# A nanobody against a DUF6626 family protein

The target, a DUF6626 family protein from Pseudomonadota (possibly a single domain of it): MNNQTALNEIYNTLSNIGVVDTKREFYIDWLNRSEGYVRYLKHNNKQPSTDALAICSSKLKHYSKLLQQKKTTKMIELASVFTTYSTKLDLMICDNSTSKWMKQMNERTERTERIERIERIERTVH

The starting nanobody: EVQLQASGGGLVQAGGSLRLSCAASRSIGWSYETGWYRQAPGKQRELVASIDSDGDTNYPDSVKGRFAISRDNAENTVYLQMNSLKPEDTAVYYCNTINPFGDEFWGQGTQVTVSS

Numbering is sequential along each chain and follows no antibody scheme. Every structure and binding effect described here is a computed prediction, with no measurement behind it.

The site joined the target's Ser15–Asp21 stretch to its Lys70–Leu78 stretch, beside a hydrophobic patch formed by its Val19, Trp30 and Tyr63. The nanobody's CDR1 spanned both stretches, CDR2 sat near target Thr72, and CDR3 reached the patch. Substitutions always refer to the binder. Each variant was built on the baseline, the best design up to that point, and compared with it.

## The Asp21 edge and the hydrophobic patch

Variant 1 combined R26F, D54S and N99Q. Binder Arg26 had formed salt bridges with target Asp21 and Glu25, Asp54 had hydrogen-bonded to the target backbone at Thr73 and Lys74, and Asn99 had grazed target Lys70. The set was predicted to be severely damaging. No reliable pose emerged, perhaps because polar contacts were disturbed at both ends of the site.

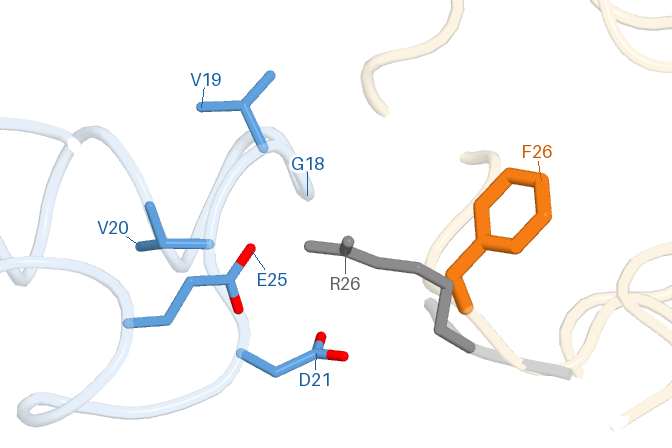
R26F overlaid on the earlier pose near target Asp21 and Glu25, with the old side chain gray, the new one orange and target residues blue. In every panel, a dashed line is a polar contact in that particular model; some don't hold up in repeat predictions, and the text doesn't count them.

Variant 2 paired G29Y with F101V. Binder Gly29 had made no lasting contact, while Phe101 had rested on target Val19, Trp30, Tyr63 and Phe82. The pair was predicted to be advantageous and became the baseline. Tyr29 lay against target Lys74 and formed a backbone hydrogen bond with it, and Val101 kept the patch apart from Phe82. An aromatic ring suits the long aliphatic part of a lysine, though either substitution could have supplied the gain.

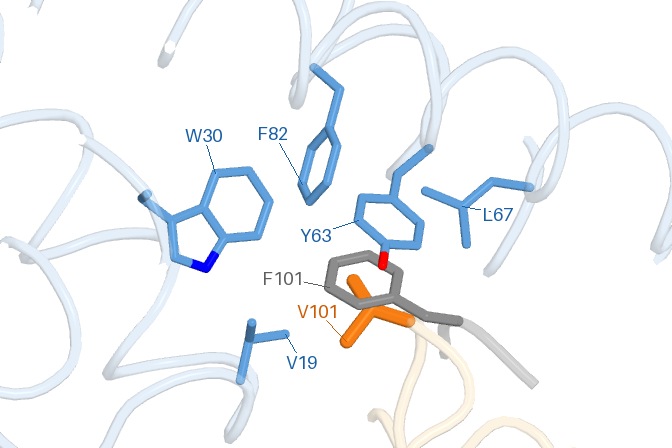
F101V among target Val19, Trp30, Tyr63, Leu67 and Phe82.

Variant 3 introduced R26E and Y29D, replacing the binder's partners for target Asp21 and Lys74. The predicted effect was strongly damaging, and the complex could not be placed with confidence. Glutamate may have repelled Asp21, while aspartate offered little surface to lay along Lys74.

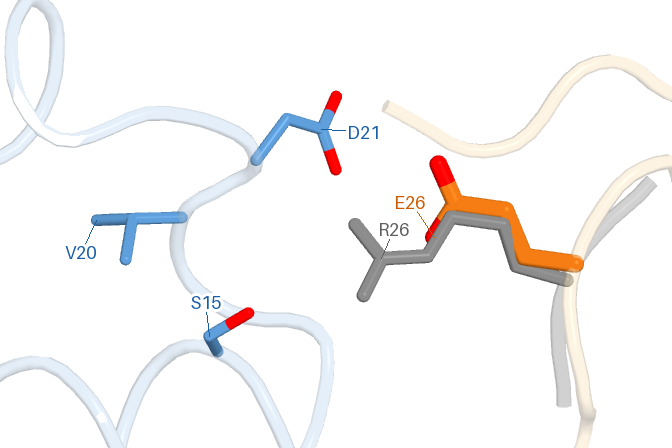
R26E overlaid on the earlier pose beside target Ser15, Val20 and Asp21.

## The Thr72 turn and the central face

Variant 4, D54E, lengthened a binder side chain that had touched target Thr72 and Thr73 and hydrogen-bonded to the Thr73 backbone. It was predicted to be damaging. Glu54 still bonded to Thr73 but no longer packed against it, and binder Asp52 lost Thr72. With the charge unchanged, the extra methylene probably spoiled a close fit.

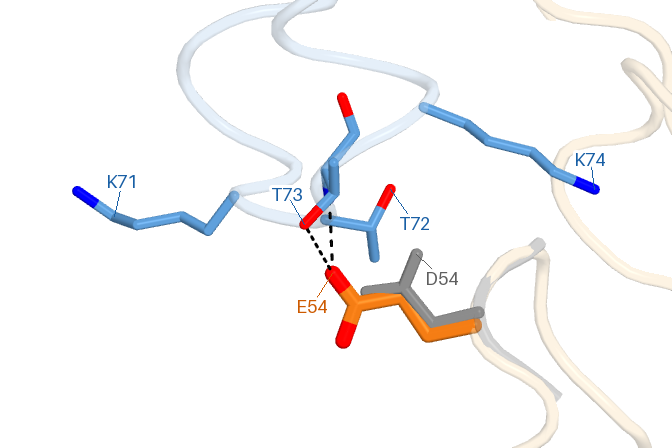
D54E beside target residues Lys71 to Lys74.

Variant 5 carried R26Y, W30Q and P100S. Besides Arg26's salt bridge to target Asp21, this affected binder Trp30, which had covered target Ile17, Lys74 and Leu78, and Pro100, which had met target Val19, Met75 and Leu78. Together they were predicted to be highly damaging, leaving no dependable pose. Polar replacements were probably a poor match for this largely nonpolar face.

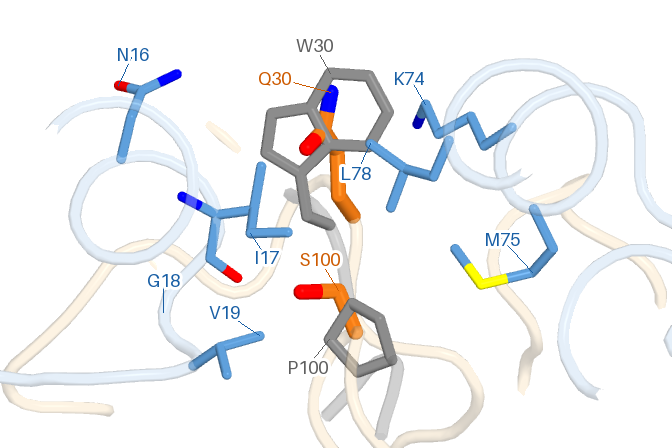
W30Q and P100S overlaid on the earlier pose near target Ile17, Val19, Met75 and Leu78.

In variant 6, Y32I replaced a ring that had leaned on target Lys70 and Met75. This was predicted to be advantageous and was carried forward. Ile32 kept both partners, while binder Ser53 gained Met75, Asp54 bonded to the target's Lys74 backbone, and Pro100 traded Met75 for target Ile17. The more compact hydrophobic side chain may have let the neighboring loops settle closer.

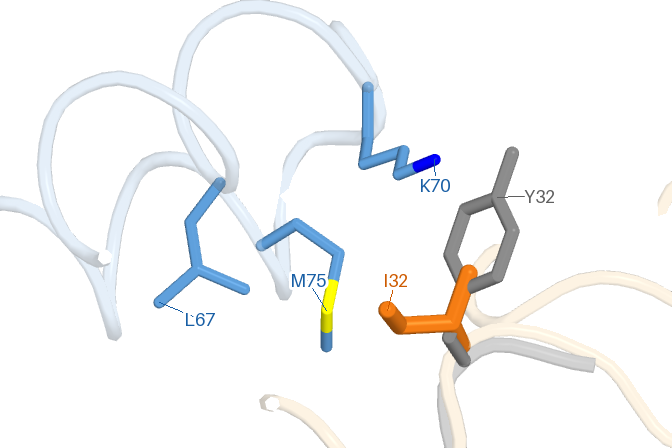
Y32I next to target Leu67, Lys70 and Met75.

Variant 7 joined D52S to the reversion V101F. Binder Asp52 had only brushed target Thr72, and Val101 had occupied the hydrophobic patch. The combination was predicted to be severely damaging. Phe101 regained target Phe82, but Ser52 held no steady contact, Ser53 lost target Met75, and binder Glu1 approached the like-charged target Asp21. Reaching further into the patch was evidently not enough, although neither substitution could be blamed alone.

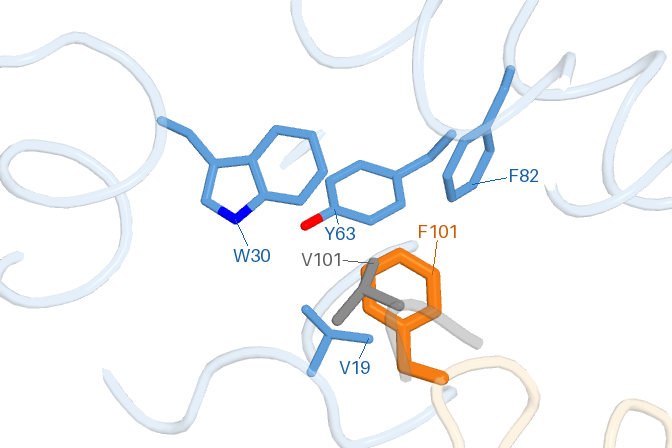
V101F against target Val19, Trp30, Tyr63 and Phe82.

## CDR1 across the site

Variant 8 was R26L alone. The arginine had touched target Gly18, bonded to the Val20 backbone and paired with Asp21. The substitution was predicted to be damaging. Leu26 scarcely reached Asp21, and binder Glu1 came near that same acid. A hydrophobic side chain probably suited this polar edge poorly.

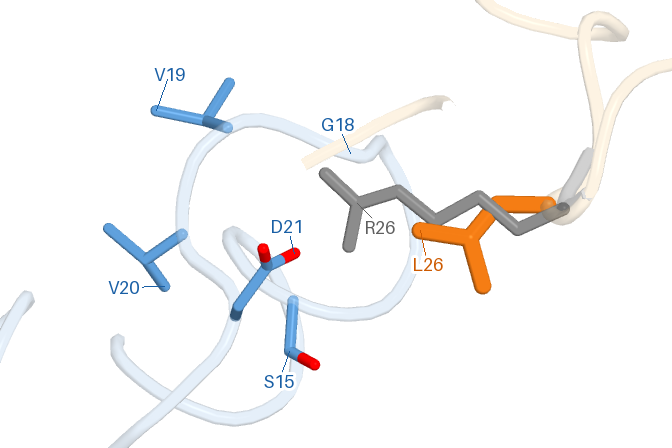
R26L near target Gly18, Val20 and Asp21.

Variant 9 made R26P, Y29R and W30F, altering the binder residues that met target Asp21, Lys74 and the Ile17–Leu78 surface. It was predicted to be very damaging and gave no trustworthy pose. Proline could have distorted CDR1, arginine could have repelled Lys74, and phenylalanine offered less surface than tryptophan.

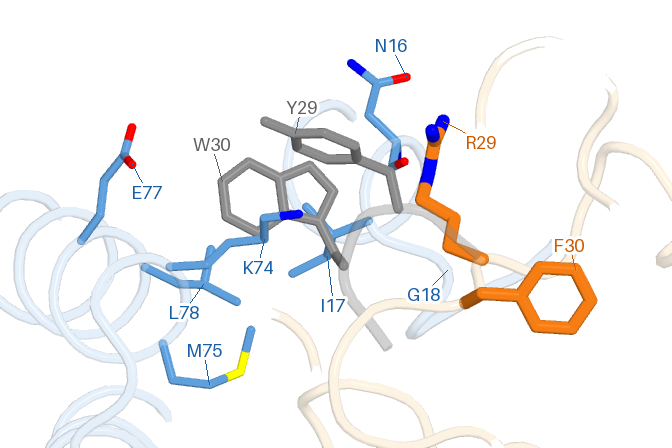
W30F and Y29R overlaid on the earlier pose near target Ile17, Lys74 and Leu78.

Variant 10 combined R26Q with W30Y, again changing the partner of target Asp21 and the ring over target Ile17, Lys74 and Leu78. The prediction was that this would be damaging. Gln26 kept a hydrogen bond to Asp21, but Tyr30 missed Leu78 and binder Asp54 lost the Lys74 backbone. The smaller ring may have been unable to span the surface, though its effect was not isolated.

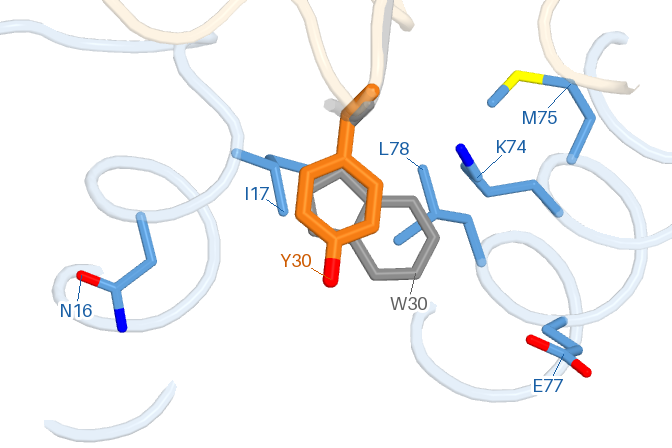
W30Y beside target Ile17, Lys74 and Leu78.

Variant 11, S31A, removed a hydroxyl from a binder residue only lightly touching target Met75. It was predicted to be tolerated, with essentially no change, and the baseline stayed. Ala31 made the same faint contact, suggesting that the hydroxyl had contributed little.

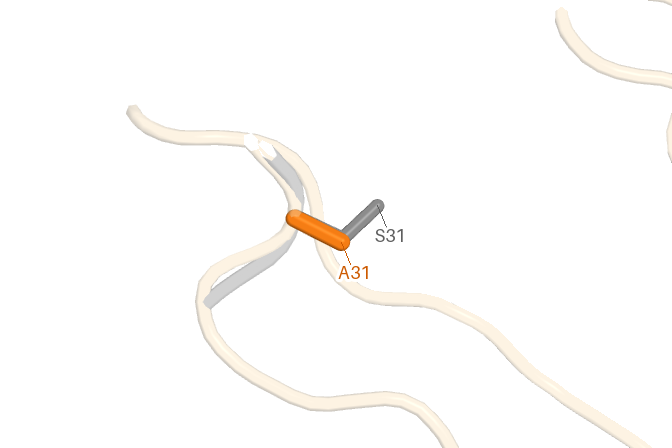
S31A, with no target residue close enough to be drawn.

## CDR2 and the margins of the interface

Variant 12 brought together Y29R, W30F and D54P. All three original residues had contacted target Lys74, with Trp30 also covering Ile17 and Leu78 and Asp54 holding the Thr72–Thr73 turn. The predicted result was heavily damaging, with no convincing pose. Proline cannot reproduce aspartate's side-chain hydrogen bonds, and the CDR1 changes may have further loosened the hold on Lys74.

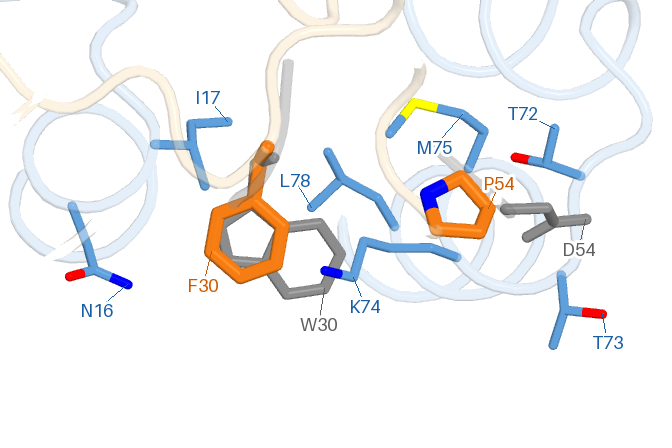
W30F and D54P with target Ile17, Thr72, Thr73, Lys74 and Leu78.

Variant 13 comprised S31A, D52N and D103K. Binder Ser31 and Asp52 had skimmed target Met75 and Thr72 respectively, and Asp103 had no steady partner. The set was predicted to be advantageous and became the baseline. Asn52 packed against Thr72 and binder Ile32 gained target Leu67, while Ala31 remained marginal and Lys103 made no lasting contact. As S31A alone had been neutral, the gain more likely came from the amide's fit, the more positive binder charge, or both.

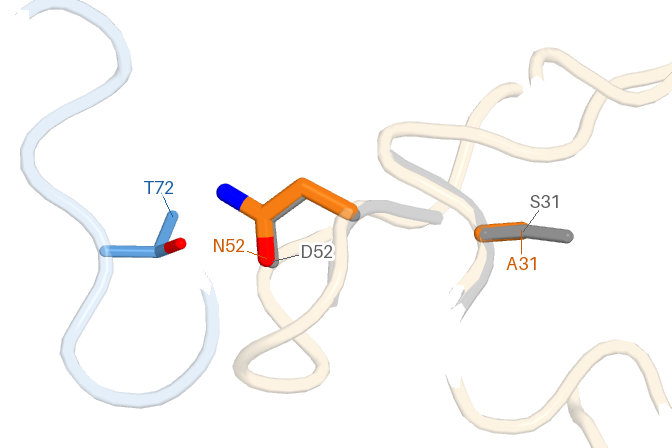
D52N and S31A, with target Thr72.

Variant 14, D54R, reversed the charge of the residue bonded to the target backbone at Thr73 and Lys74. It was predicted to be strongly damaging. Arg54 bonded to the target's Lys71 backbone instead, and binder Ile32 lost target Leu67 and Met75, although Lys103 gained a salt bridge to target Glu25. A long cation probably fitted badly in a lysine-flanked turn whose backbone amides suit a hydrogen-bond acceptor.

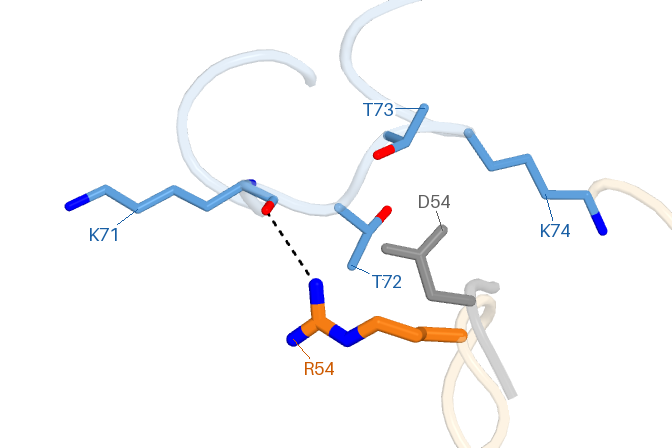
D54R beside target residues Lys71 to Lys74.

Variant 15 carried R26M, A31L and S53Y. Binder Arg26 had paired with target Asp21, Ala31 had grazed Met75, and Ser53 had hydrogen-bonded to Thr72 while touching Lys74 and Met75. These were predicted to be damaging together. Met26 touched target Gly18, Leu31 found no partner, and Tyr53 packed on target Lys70, Thr72 and Met75 without the hydrogen bond. Binder Ile32 lost Leu67 and Met75, and Asp54 lost its Thr73 bond, so the added bulk may have displaced the loops.

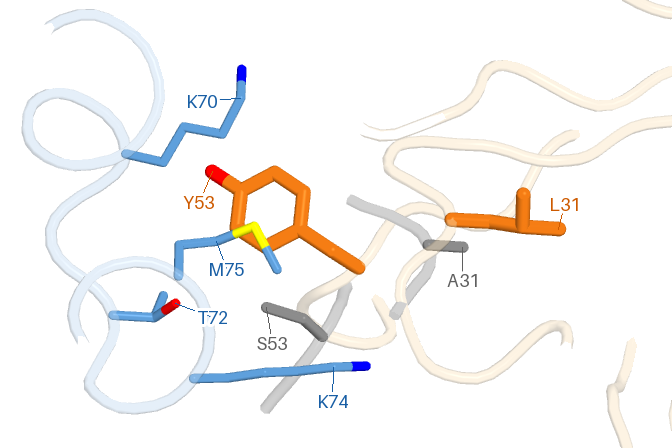
S53Y and A31L near target Lys70, Thr72, Lys74 and Met75.

Variant 16, R26S, shortened the residue whose remaining contact was the salt bridge to target Asp21. It was predicted to be tolerated, without a gain, so arginine stayed. Ser26 made no steady contact, implying that the salt bridge was dispensable in this baseline. The contacts did not fully explain the contrast with leucine, which had been tried on an earlier one.

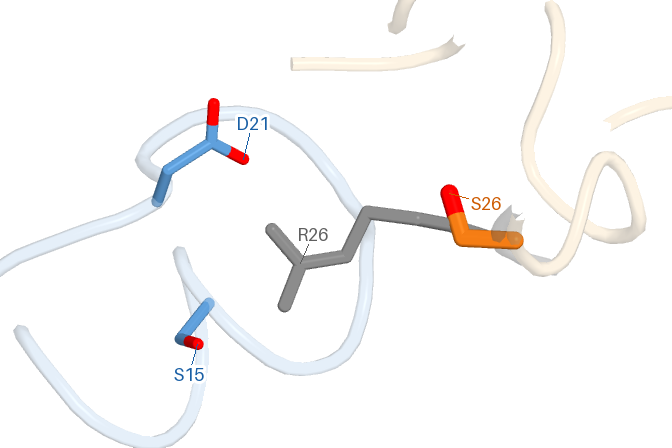
R26S near target Ser15 and Asp21.

Variant 17 paired S53Y with V101E, changing the serine bonded to target Thr72 and the valine on target Val19, Trp30 and Tyr63. This was predicted to be severely damaging, and no credible pose was found. Tyr53 had allowed a pose in variant 15, which made a charge in the hydrophobic patch the likelier cause.

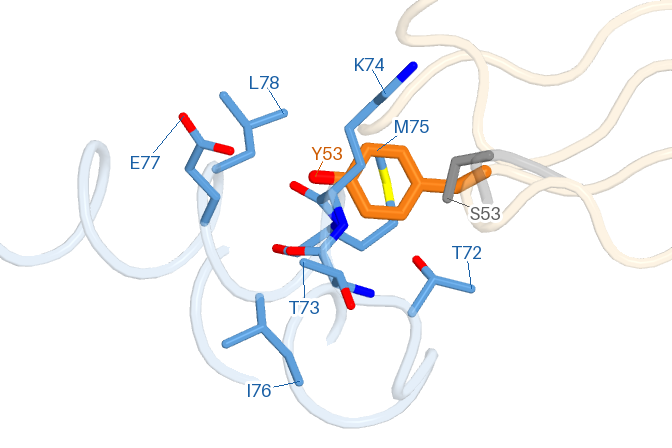
S53Y overlaid on the earlier pose near target Thr72, Lys74 and Met75.

Variant 18, D54S, trimmed the side chain that had gripped the target's Thr72–Lys74 turn. It was predicted to be damaging. Ser54 still touched Thr72, but the bonds to the Thr73 and Lys74 backbone disappeared and binder Ile32 lost target Leu67. A small neutral hydroxyl apparently could not stand in for the carboxylate.

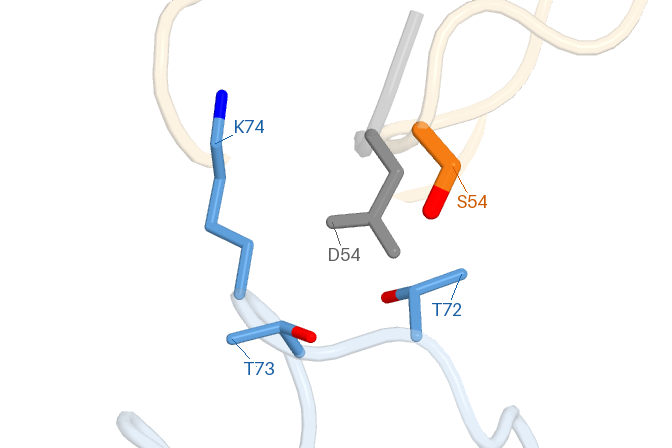
D54S beside target Thr72, Thr73 and Lys74.

## What the target wants from a binder

The best design overall was variant 13, carrying G29Y, S31A, Y32I, D52N, F101V and D103K. It was predicted to bind far better than the start, with a confidently modelled interface.

Final sequence: EVQLQASGGGLVQAGGSLRLSCAASRSIYWAIETGWYRQAPGKQRELVASINSDGDTNYPDSVKGRFAISRDNAENTVYLQMNSLKPEDTAVYYCNTINPVGKEFWGQGTQVTVSS

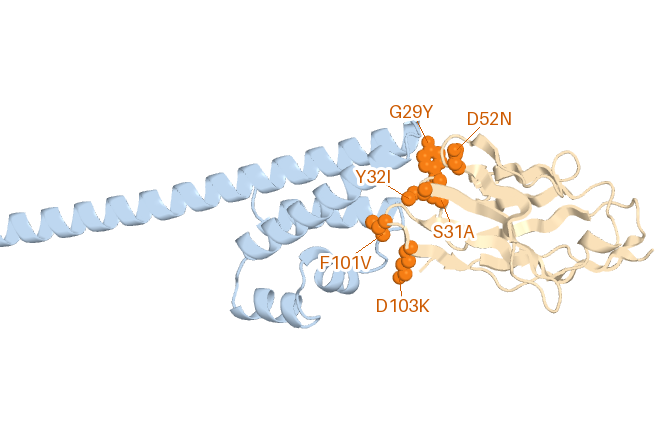
The final complex, with the target pale blue, the binder pale orange and side chains differing from the start as orange spheres.

The predictions favored a hydrophobic center. Binder Trp30 covered target Ile17 and Leu78, Tyr29 lay along Lys74, Ile32 met Leu67 and Met75, and Pro100 and Val101 covered the surface from Ile17 to Tyr63. Of these choices, only isoleucine at position 32 was tested alone.

At the target's Thr72 turn, the predictions favored short polar side chains: Asn52, Ser53 and especially Asp54, where longer, neutral and positive replacements each fared worse. Binder position 31 accepted serine or alanine, and position 26 accepted arginine or serine in the final background.

The clearest things to avoid were replacing Asp54 and placing leucine at position 26. Combined substitutions also argued, less directly, against a smaller residue at 30, a charge at 29 or 101, and bulk at 53.